Side-chain replacements in a minibinder against an archaeal ArsR-type protein

The target was an HTH arsR-type domain-containing protein from unclassified Candidatus Bathyarchaeota, possibly represented here by a single domain.

Target sequence: MEETKERHQRYLRAMNNPVRRKILRELKGGSATIEDLKTRTDLDEKTLSWHLDILEWGYCVEKQMKDNRVYYLLTKEGSVIDYIDK

Starting minibinder, 66 residues: QKMTKKEYIKMFKEDYSILSKIAQTLKKAGDEKAKELLKFVKKMLYNLMDDYREQMRKFEEEEALQ

Predicted complex (target, then binder):
């Protein structure tokens, strides 16, 4: 019970931010590397990395290793972004 | 790091507002993916309300000891 409430609190903190919602919108089409996301969001790498860490901590994105590269992709819960206005 | 009562209420109102809006959007969409996500959002709303009641009891208890 307390663990579930913690997960929901983390999710809310991660999702309730317009910059992070912009990042999530850029993942709607599929997984992306940090380089892809830099180009699509115009965020510097340090800022983007910090937001991605918060999104992962909040269960909105997950990492996937493929060909020695890190890809970010939406979780099921992160796909709520599909239903939020731009 | 302990949140004040006022700060907590502000955060709760913001969280409730965005979840309510998301729930409304999911209901309007009505497709199978939206129905699944609505179950998740409704569970979050329930837990948010339960947490609110518990935290308010704790704040009131602290105030009574002063």
């Amino acid at each position: 019970m307390e663990e579930t409430k913690e997960r929901h609190q983390r999710y809310l903190r991660a999702m309730n931010n317009p910059v992070r919602r912009k990042i999530l919108r850029e993942l709607k089409g599929g997984s992306a590397t940090i380089e892809d996301l830099k180009t699509r969001t115009d965020l510097d790498e340090k800022t983007l990395s910090w937001h991605l860490d918060i999104l992962e901590w909040g269960y909105c994105v997950e990492k996937q290793m493929k060909d020695n590269r890190v890809y970010y992709l939406l979780t099921k819960e992160g796909s709520v972004i599909d239903y939020i206005d731009k | 790091q302990k949140m004040t009562k006022k700060e907590y209420i502000k955060m709760f109102k913001e969280d409730y507002s965005i979840l309510s809006k998301i729930a409304q959007t999911l209901k309007k969409a009505g497709d199978e993916k939206a129905k699944e996500l609505l179950k998740f959002v409704k569970k979050m709303l329930y837990n948010l309300m339960d947490d609110y009641r518990e935290q308010m009891r704790k704040f009131e208890e602290e105030e009574a000891l002063q």

All structures were predicted, and every effect on binding was computed from them rather than measured.

The first candidate combined I22Y and L37R, and computed binding went down sharply. In the starting binder, Ile22 on the first helix lay against target Val80 and Ile84, while Leu37 on the second met target Lys76, Val80 and Tyr83. The candidate could not be placed reliably. A bulky ring and a positive charge may each have suited this largely nonpolar patch poorly.

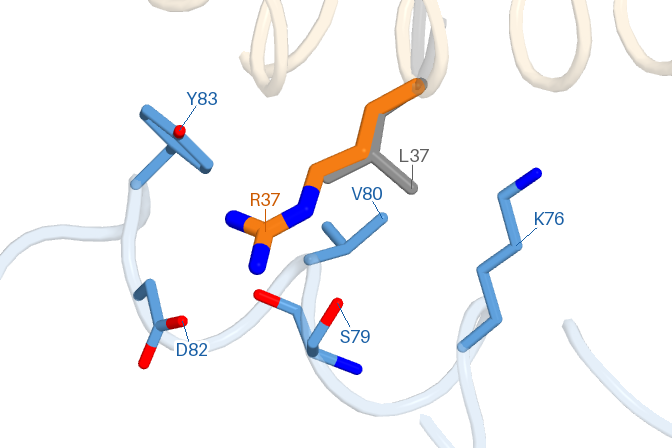
L37R, laid onto the earlier design's pose beside target Lys76, Val80 and Tyr83, with the old side chain gray, the new one orange and target residues blue. Each close-up shows one of several predicted models, with close polar atoms joined by dashes; the text counts only contacts that most of the models share.

K21E with D51N was computed to be favorable and became the running best. Binder Lys21 had only grazed target Asp85, whereas Glu21 formed a salt bridge with target Lys86. Binder Asn51, like the aspartate before it, remained peripheral, near target Gln9. Elsewhere, binder Asp15 gained a hydrogen bond to target Asn16. The new charge pair offered a plausible explanation, although neither replacement was tested alone.

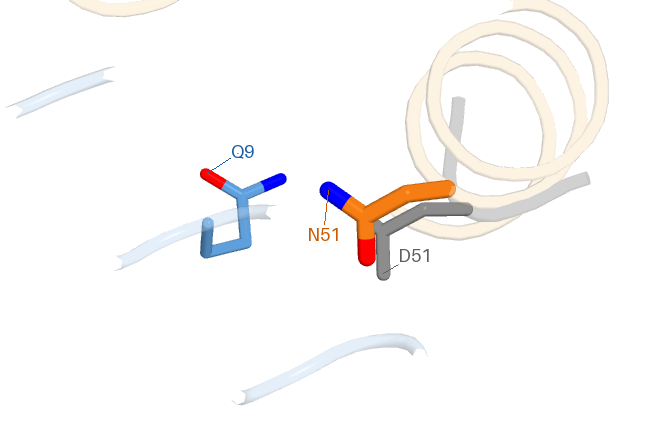
D51N beside target Gln9.

Adding D15T and I22Y was predicted to destabilize the complex greatly. Binder Asp15 had contacted target Leu12, paired with Arg13 and hydrogen-bonded to Asn16; the neutral threonine merely brushed Leu12. Binder Tyr22 kept target Ile84 but lost Val80. Both positions thus gave up contacts, and either could have caused the decline.

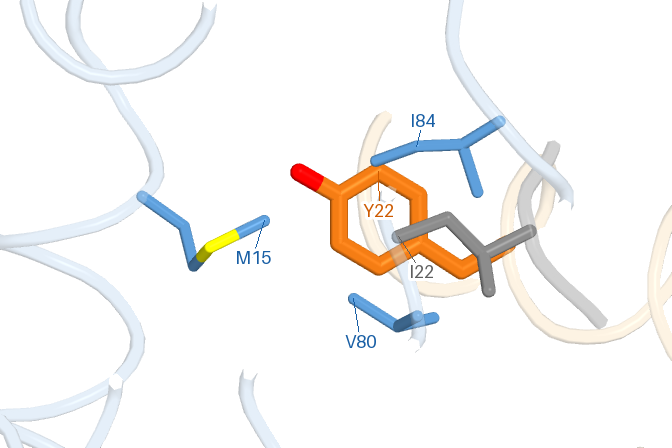
I22Y beside target Met15, Val80 and Ile84.

With D15L and F40M, computed binding again fell steeply, and no dependable arrangement emerged. Leucine could not reproduce the polar bonds of binder Asp15. Flexible methionine, meanwhile, lacked the flat ring that binder Phe40 had set against target Tyr11, Glu77 and Val80. The two effects could not be separated.

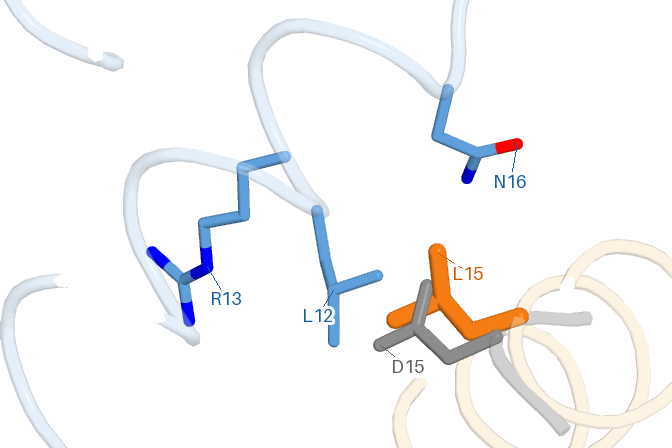
D15L beside target Leu12, Arg13 and Asn16.

The single replacement I22A raised computed binding and was carried forward. Binder Ala22 retained target Ile84 while giving up Val80. Nearby, binder Ile18 and Glu21 came against target Ile84, and binder Ser17 hydrogen-bonded to target Lys86, although binder Lys33 lost its salt bridge to target Asp82 and contacts around target Tyr83 loosened. The small side chain probably allowed the first helix to settle closer to the target's C-terminal tail.

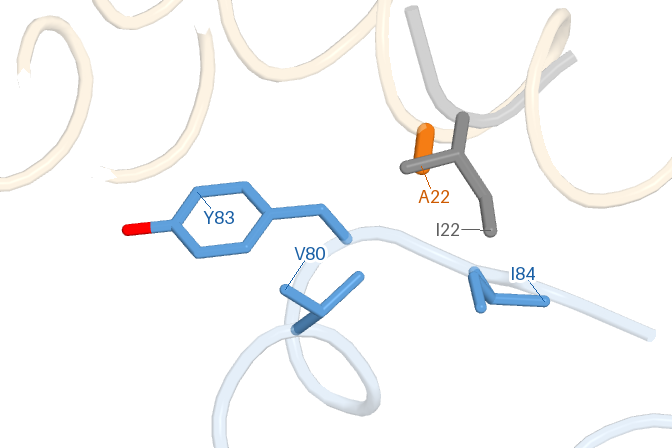
I22A beside target Val80, Tyr83 and Ile84.

F40V alone was computed to be strongly unfavorable. The ring of binder Phe40 had reached target Tyr11, Glu77 and Val80, as well as Met1 and Glu3. Valine made no lasting contact, and the binder adopted a different pose. This suggested that the ring was an anchor, spanning target helices that a short, branched side chain could not reach.

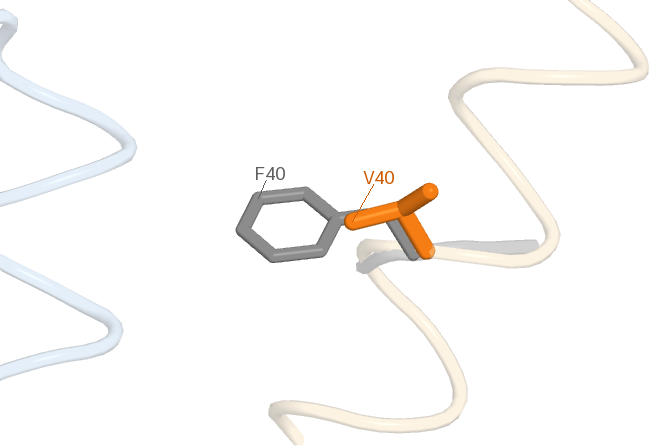
F40V, with the old binder laid onto the new pose and no target residue close enough to be drawn.

Computed binding went down when I18F and A34W were introduced together. Binder Ile18 had touched target Asn16 and Ile84; phenylalanine exchanged Asn16 for Leu12, Met15 and Val80. Binder Ala34 had scarcely reached target Tyr83, whereas tryptophan lay against it and formed a hydrogen bond. The contacts looked richer and did not explain the decline.

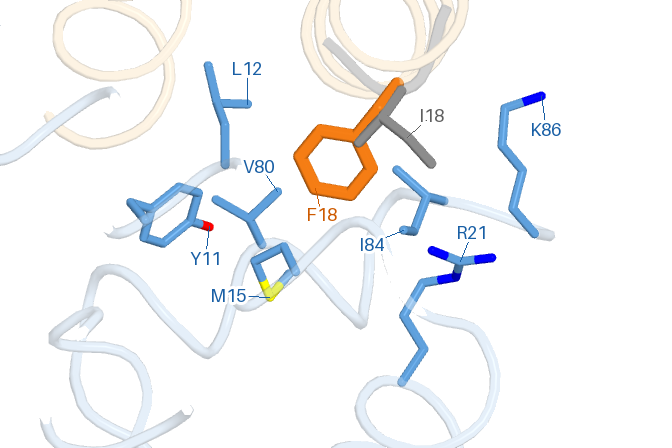
I18F beside target Leu12, Met15, Val80 and Ile84.

D15Y with I18L was predicted to stabilize the complex, and this candidate became the running best. Binder Tyr15 surrendered the aspartate's salt bridge and hydrogen bond but lay across target Leu12, Arg13 and Asn16. Binder Leu18 kept the isoleucine's contacts with target Asn16 and Ile84 and added Met15, Arg21 and Lys86. Binder Glu14 also hydrogen-bonded to target Asn16. Broader packing apparently outweighed the lost charge pair, though the credit belonged to the two replacements jointly.

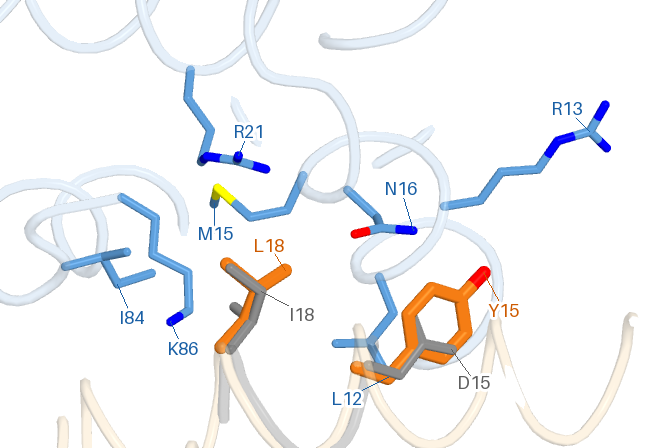
I18L and D15Y beside target Leu12, Arg13, Met15, Asn16, Arg21, Ile84 and Lys86.

The next candidate carried L18P and E21H, which lowered computed binding substantially. The extensive packing of binder Leu18 shrank to a glancing contact with target Ile84. Binder Glu21 had bonded to target Lys86 and the backbone of Asp85, despite the latter's like charge, whereas histidine only skimmed target Tyr83. Proline, lacking a backbone amide hydrogen, may also have disturbed the helix.

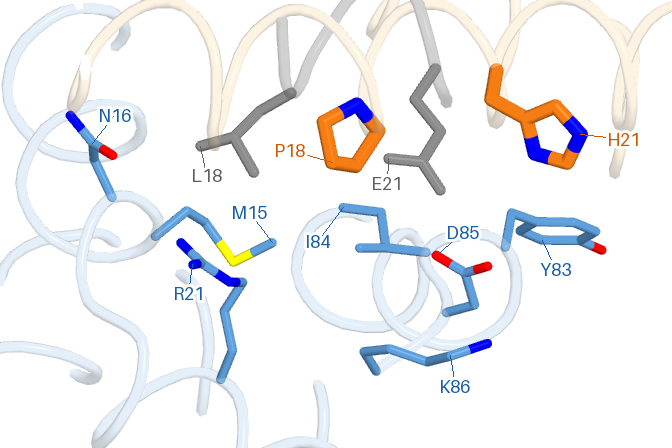
E21H and L18P beside target Met15, Asn16, Arg21, Tyr83, Ile84, Asp85 and Lys86.

On its own, A34L was computed to be unfavorable. Leucine made fuller contact with target Tyr83 than binder Ala34 had, but binder Glu36 lost its salt bridge to target Lys76, and binder Asn47 no longer rested on target Lys5. Added bulk here may have nudged the second helix out of position, an interpretation also consistent with the earlier tryptophan candidate.

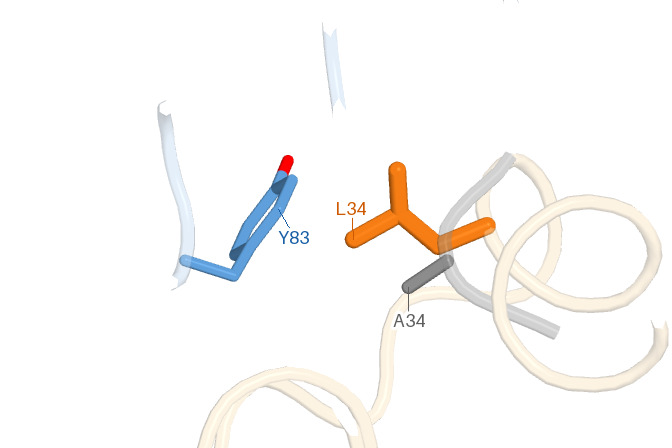
A34L beside target Tyr83.

A large drop in computed binding followed A29F and L37A, and the binder's placement became uncertain. Binder Ala29 had been at the fringe of target Tyr83, while binder Leu37 had covered target Lys76, Val80 and Tyr83. Shortening the leucine probably removed useful hydrophobic packing, although crowding by the new phenylalanine could not be excluded.

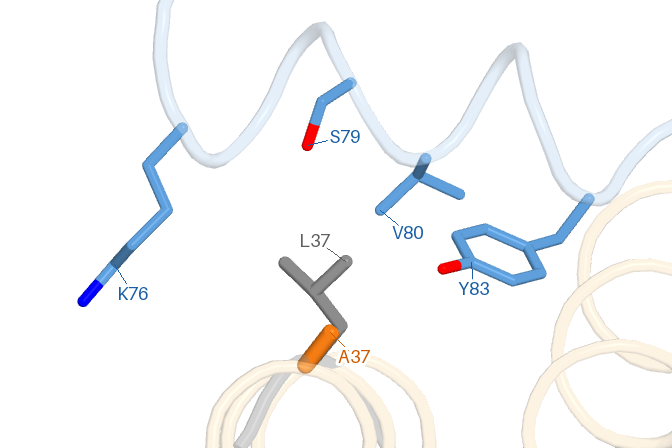
L37A, laid onto the earlier design's pose beside target Lys76, Val80 and Tyr83.

M44V and D50E left computed binding essentially unchanged and were not retained. Binder Met44 had met target His8 and Tyr11; valine met His8 and Leu12, and binder Leu48 also reached that leucine. Binder Glu50 preserved the aspartate's salt bridge to target Lys5. Conserving nonpolar character at one site and negative charge at the other appeared sufficient, despite some contacts lost elsewhere.

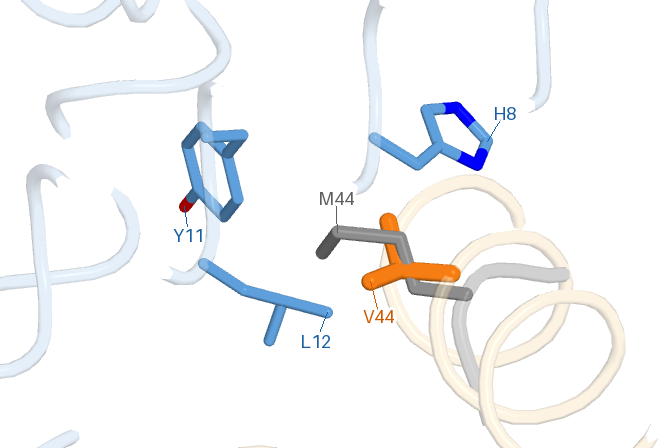
M44V beside target His8, Tyr11 and Leu12.

Together, E14K and A22L were predicted to destabilize the complex severely. Lysine lost the hydrogen bond that binder Glu14 had made to target Asn16, and the leucine at binder position 22 touched target Val80 instead of Ile84. Binder Lys33 regained target Asp82, while binder Ser17 lost target Lys86. This partly reversed the changes seen with I22A, suggesting that bulk at position 22 held the helix away from the tail.

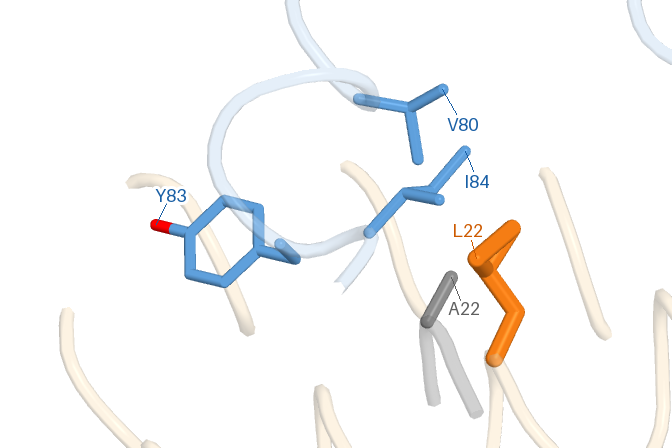
A22L beside target Val80, Tyr83 and Ile84.

E21G paired with F40Y was also computed to be highly unfavorable. Glycine abandoned the bonds from binder Glu21 to the target's tail and may have loosened the helix. Binder Tyr40 differed from phenylalanine by only a hydroxyl, yet contacted target Lys76 in place of Tyr11, Glu77 and Val80. The original site may have had little room for that polar group, although the glycine confounded the comparison.

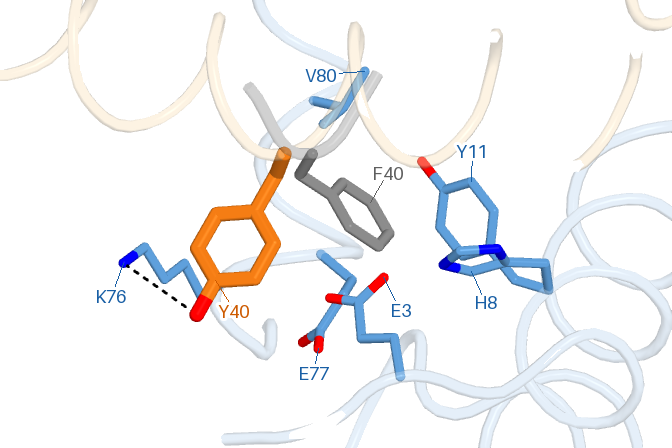
F40Y beside target Tyr11, Lys76, Glu77 and Val80.

Computed binding went far down with A22V and N47L, which yielded no trustworthy pose. Binder Ala22 had fitted against target Ile84, and branched valine may already have been too large there. Leucine, for its part, could not supply the hydrogen bond from binder Asn47 to target His8. Either change might have been responsible.

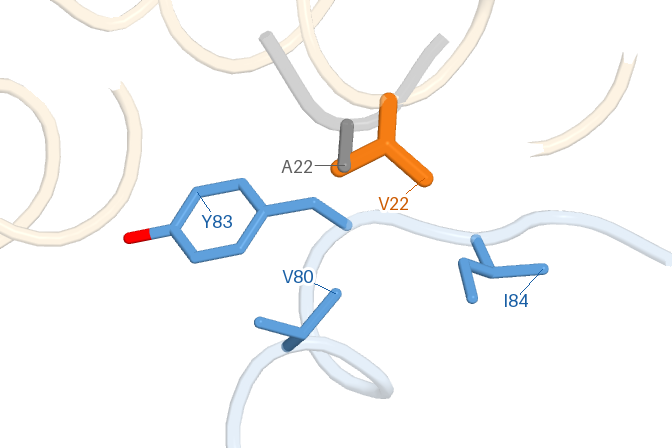
A22V beside target Val80, Tyr83 and Ile84.

The candidate bearing L19I and L26G suffered a major loss of computed binding and docked differently. Binder Leu19 and Leu26 had rested on target Leu12 and Tyr83, respectively. Afterwards, the isoleucine only grazed target Val80 and the glycine target Gln9. Altering one leucine's branching while removing the other's side chain probably disrupted the first helix's nonpolar face.

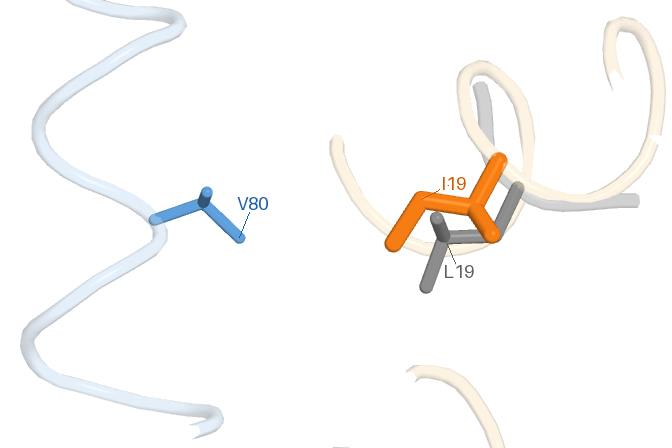
L19I beside target Val80, with the old binder laid onto the new pose.

Y15V alone was predicted to destabilize the complex markedly. Valine still touched target Leu12 and Asn16 but reached Met15 instead of Arg13, and the pose shifted. Binder Glu14 and Ser17 lost their hydrogen bonds to target Asn16 and Lys86. Hydrophobicity alone therefore seemed insufficient at binder position 15, where both aspartate and tyrosine had engaged target Arg13.

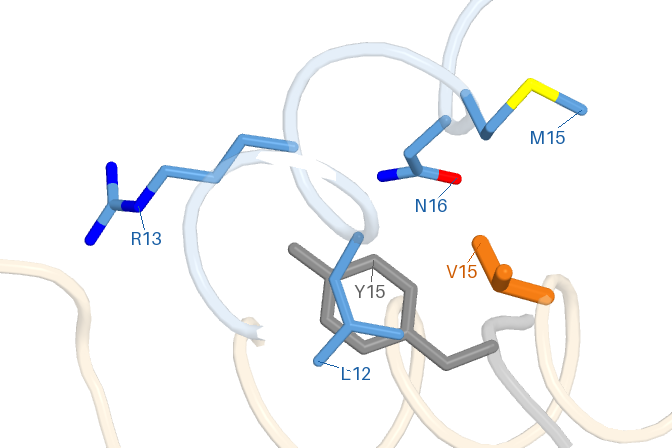
Y15V beside target Leu12, Arg13, Met15 and Asn16.

Y15W with E21P made no appreciable difference to computed binding and was not kept. Binder Trp15 preserved the tyrosine's contacts with target Leu12, Arg13 and Asn16 and added Gln9. Binder Pro21 lost the glutamate's bonds to the tail and had no persistent target contact. The larger ring may have offset that loss, or the glutamate may have mattered less than its contacts implied.

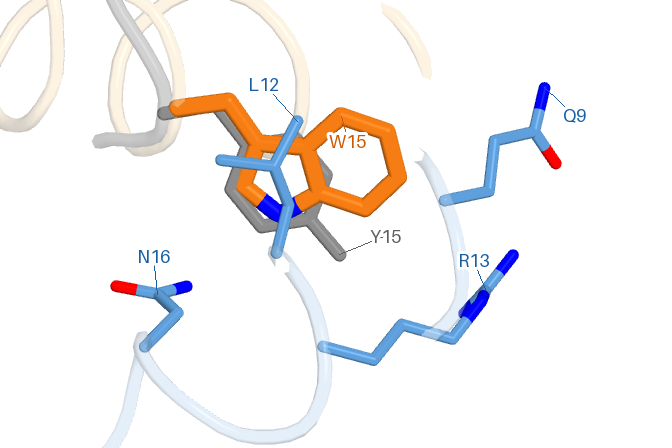
Y15W beside target Gln9, Leu12, Arg13 and Asn16.

A22Q combined with M44W was computed to be very unfavorable, leaving no credible arrangement of the complex. Glutamine put a longer, polar side chain where binder Ala22 had met target Ile84. Tryptophan brought a rigid double ring where binder Met44 had met target His8 and Tyr11. Crowding was plausible at either site.

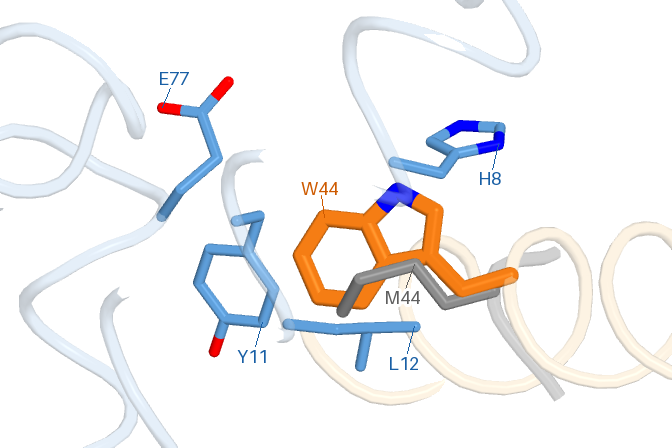
M44W beside target His8, Tyr11, Leu12 and Glu77.

The best design overall carried D15Y, I18L, K21E, I22A and D51N. Its computed binding was far above that of the starting binder, and its interface was predicted with confidence.

Final sequence: QKMTKKEYIKMFKEYYSLLSEAAQTLKKAGDEKAKELLKFVKKMLYNLMDNYREQMRKFEEEEALQ

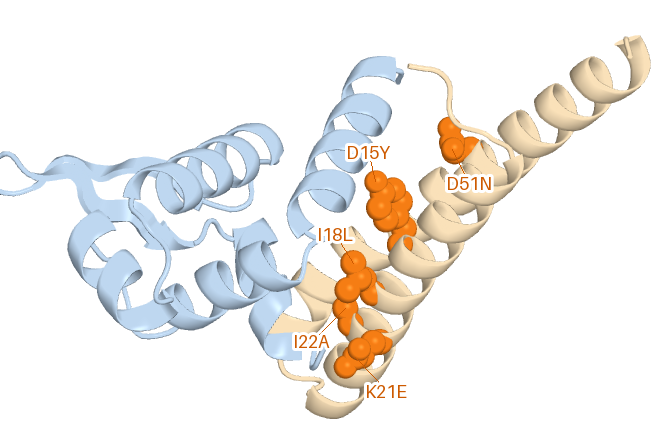
The final complex, with the target pale blue, the binder pale orange and side chains that differ from the start shown as orange spheres.

The predictions favored a binder whose two helices covered both the target's N-terminal region and its C-terminal helix and tail. Single replacements gave the clearest guidance on the binder: phenylalanine at 40 against target Tyr11, Glu77 and Val80; an aromatic ring at 15 across target Leu12, Arg13 and Asn16; and small alanines at 22 and 34, beside target Ile84 and Tyr83.

Paired replacements supported, less directly, binder leucines at 18, 19, 26 and 37 for packing on target Met15, Leu12, Ile84, Tyr83 and Val80, and a nonpolar residue of modest size at 44. Around this core, the modelled interface matched acidic binder residues at 21, 36 and 50 with target Lys86, Lys76 and Lys5, although the first proved dispensable alongside Trp15. Binder Glu14, Ser17 and Asn47 supplied hydrogen bonds to target Asn16, Lys86 and His8.

The predictions argued against valine at binder positions 15 and 40, against bulk at 22 and 34, and, more tentatively, against shortening the interface leucines or exchanging them for charged residues. Extra contacts at one position did not reliably raise computed binding; they appeared useful only when the rest of the binder stayed well seated.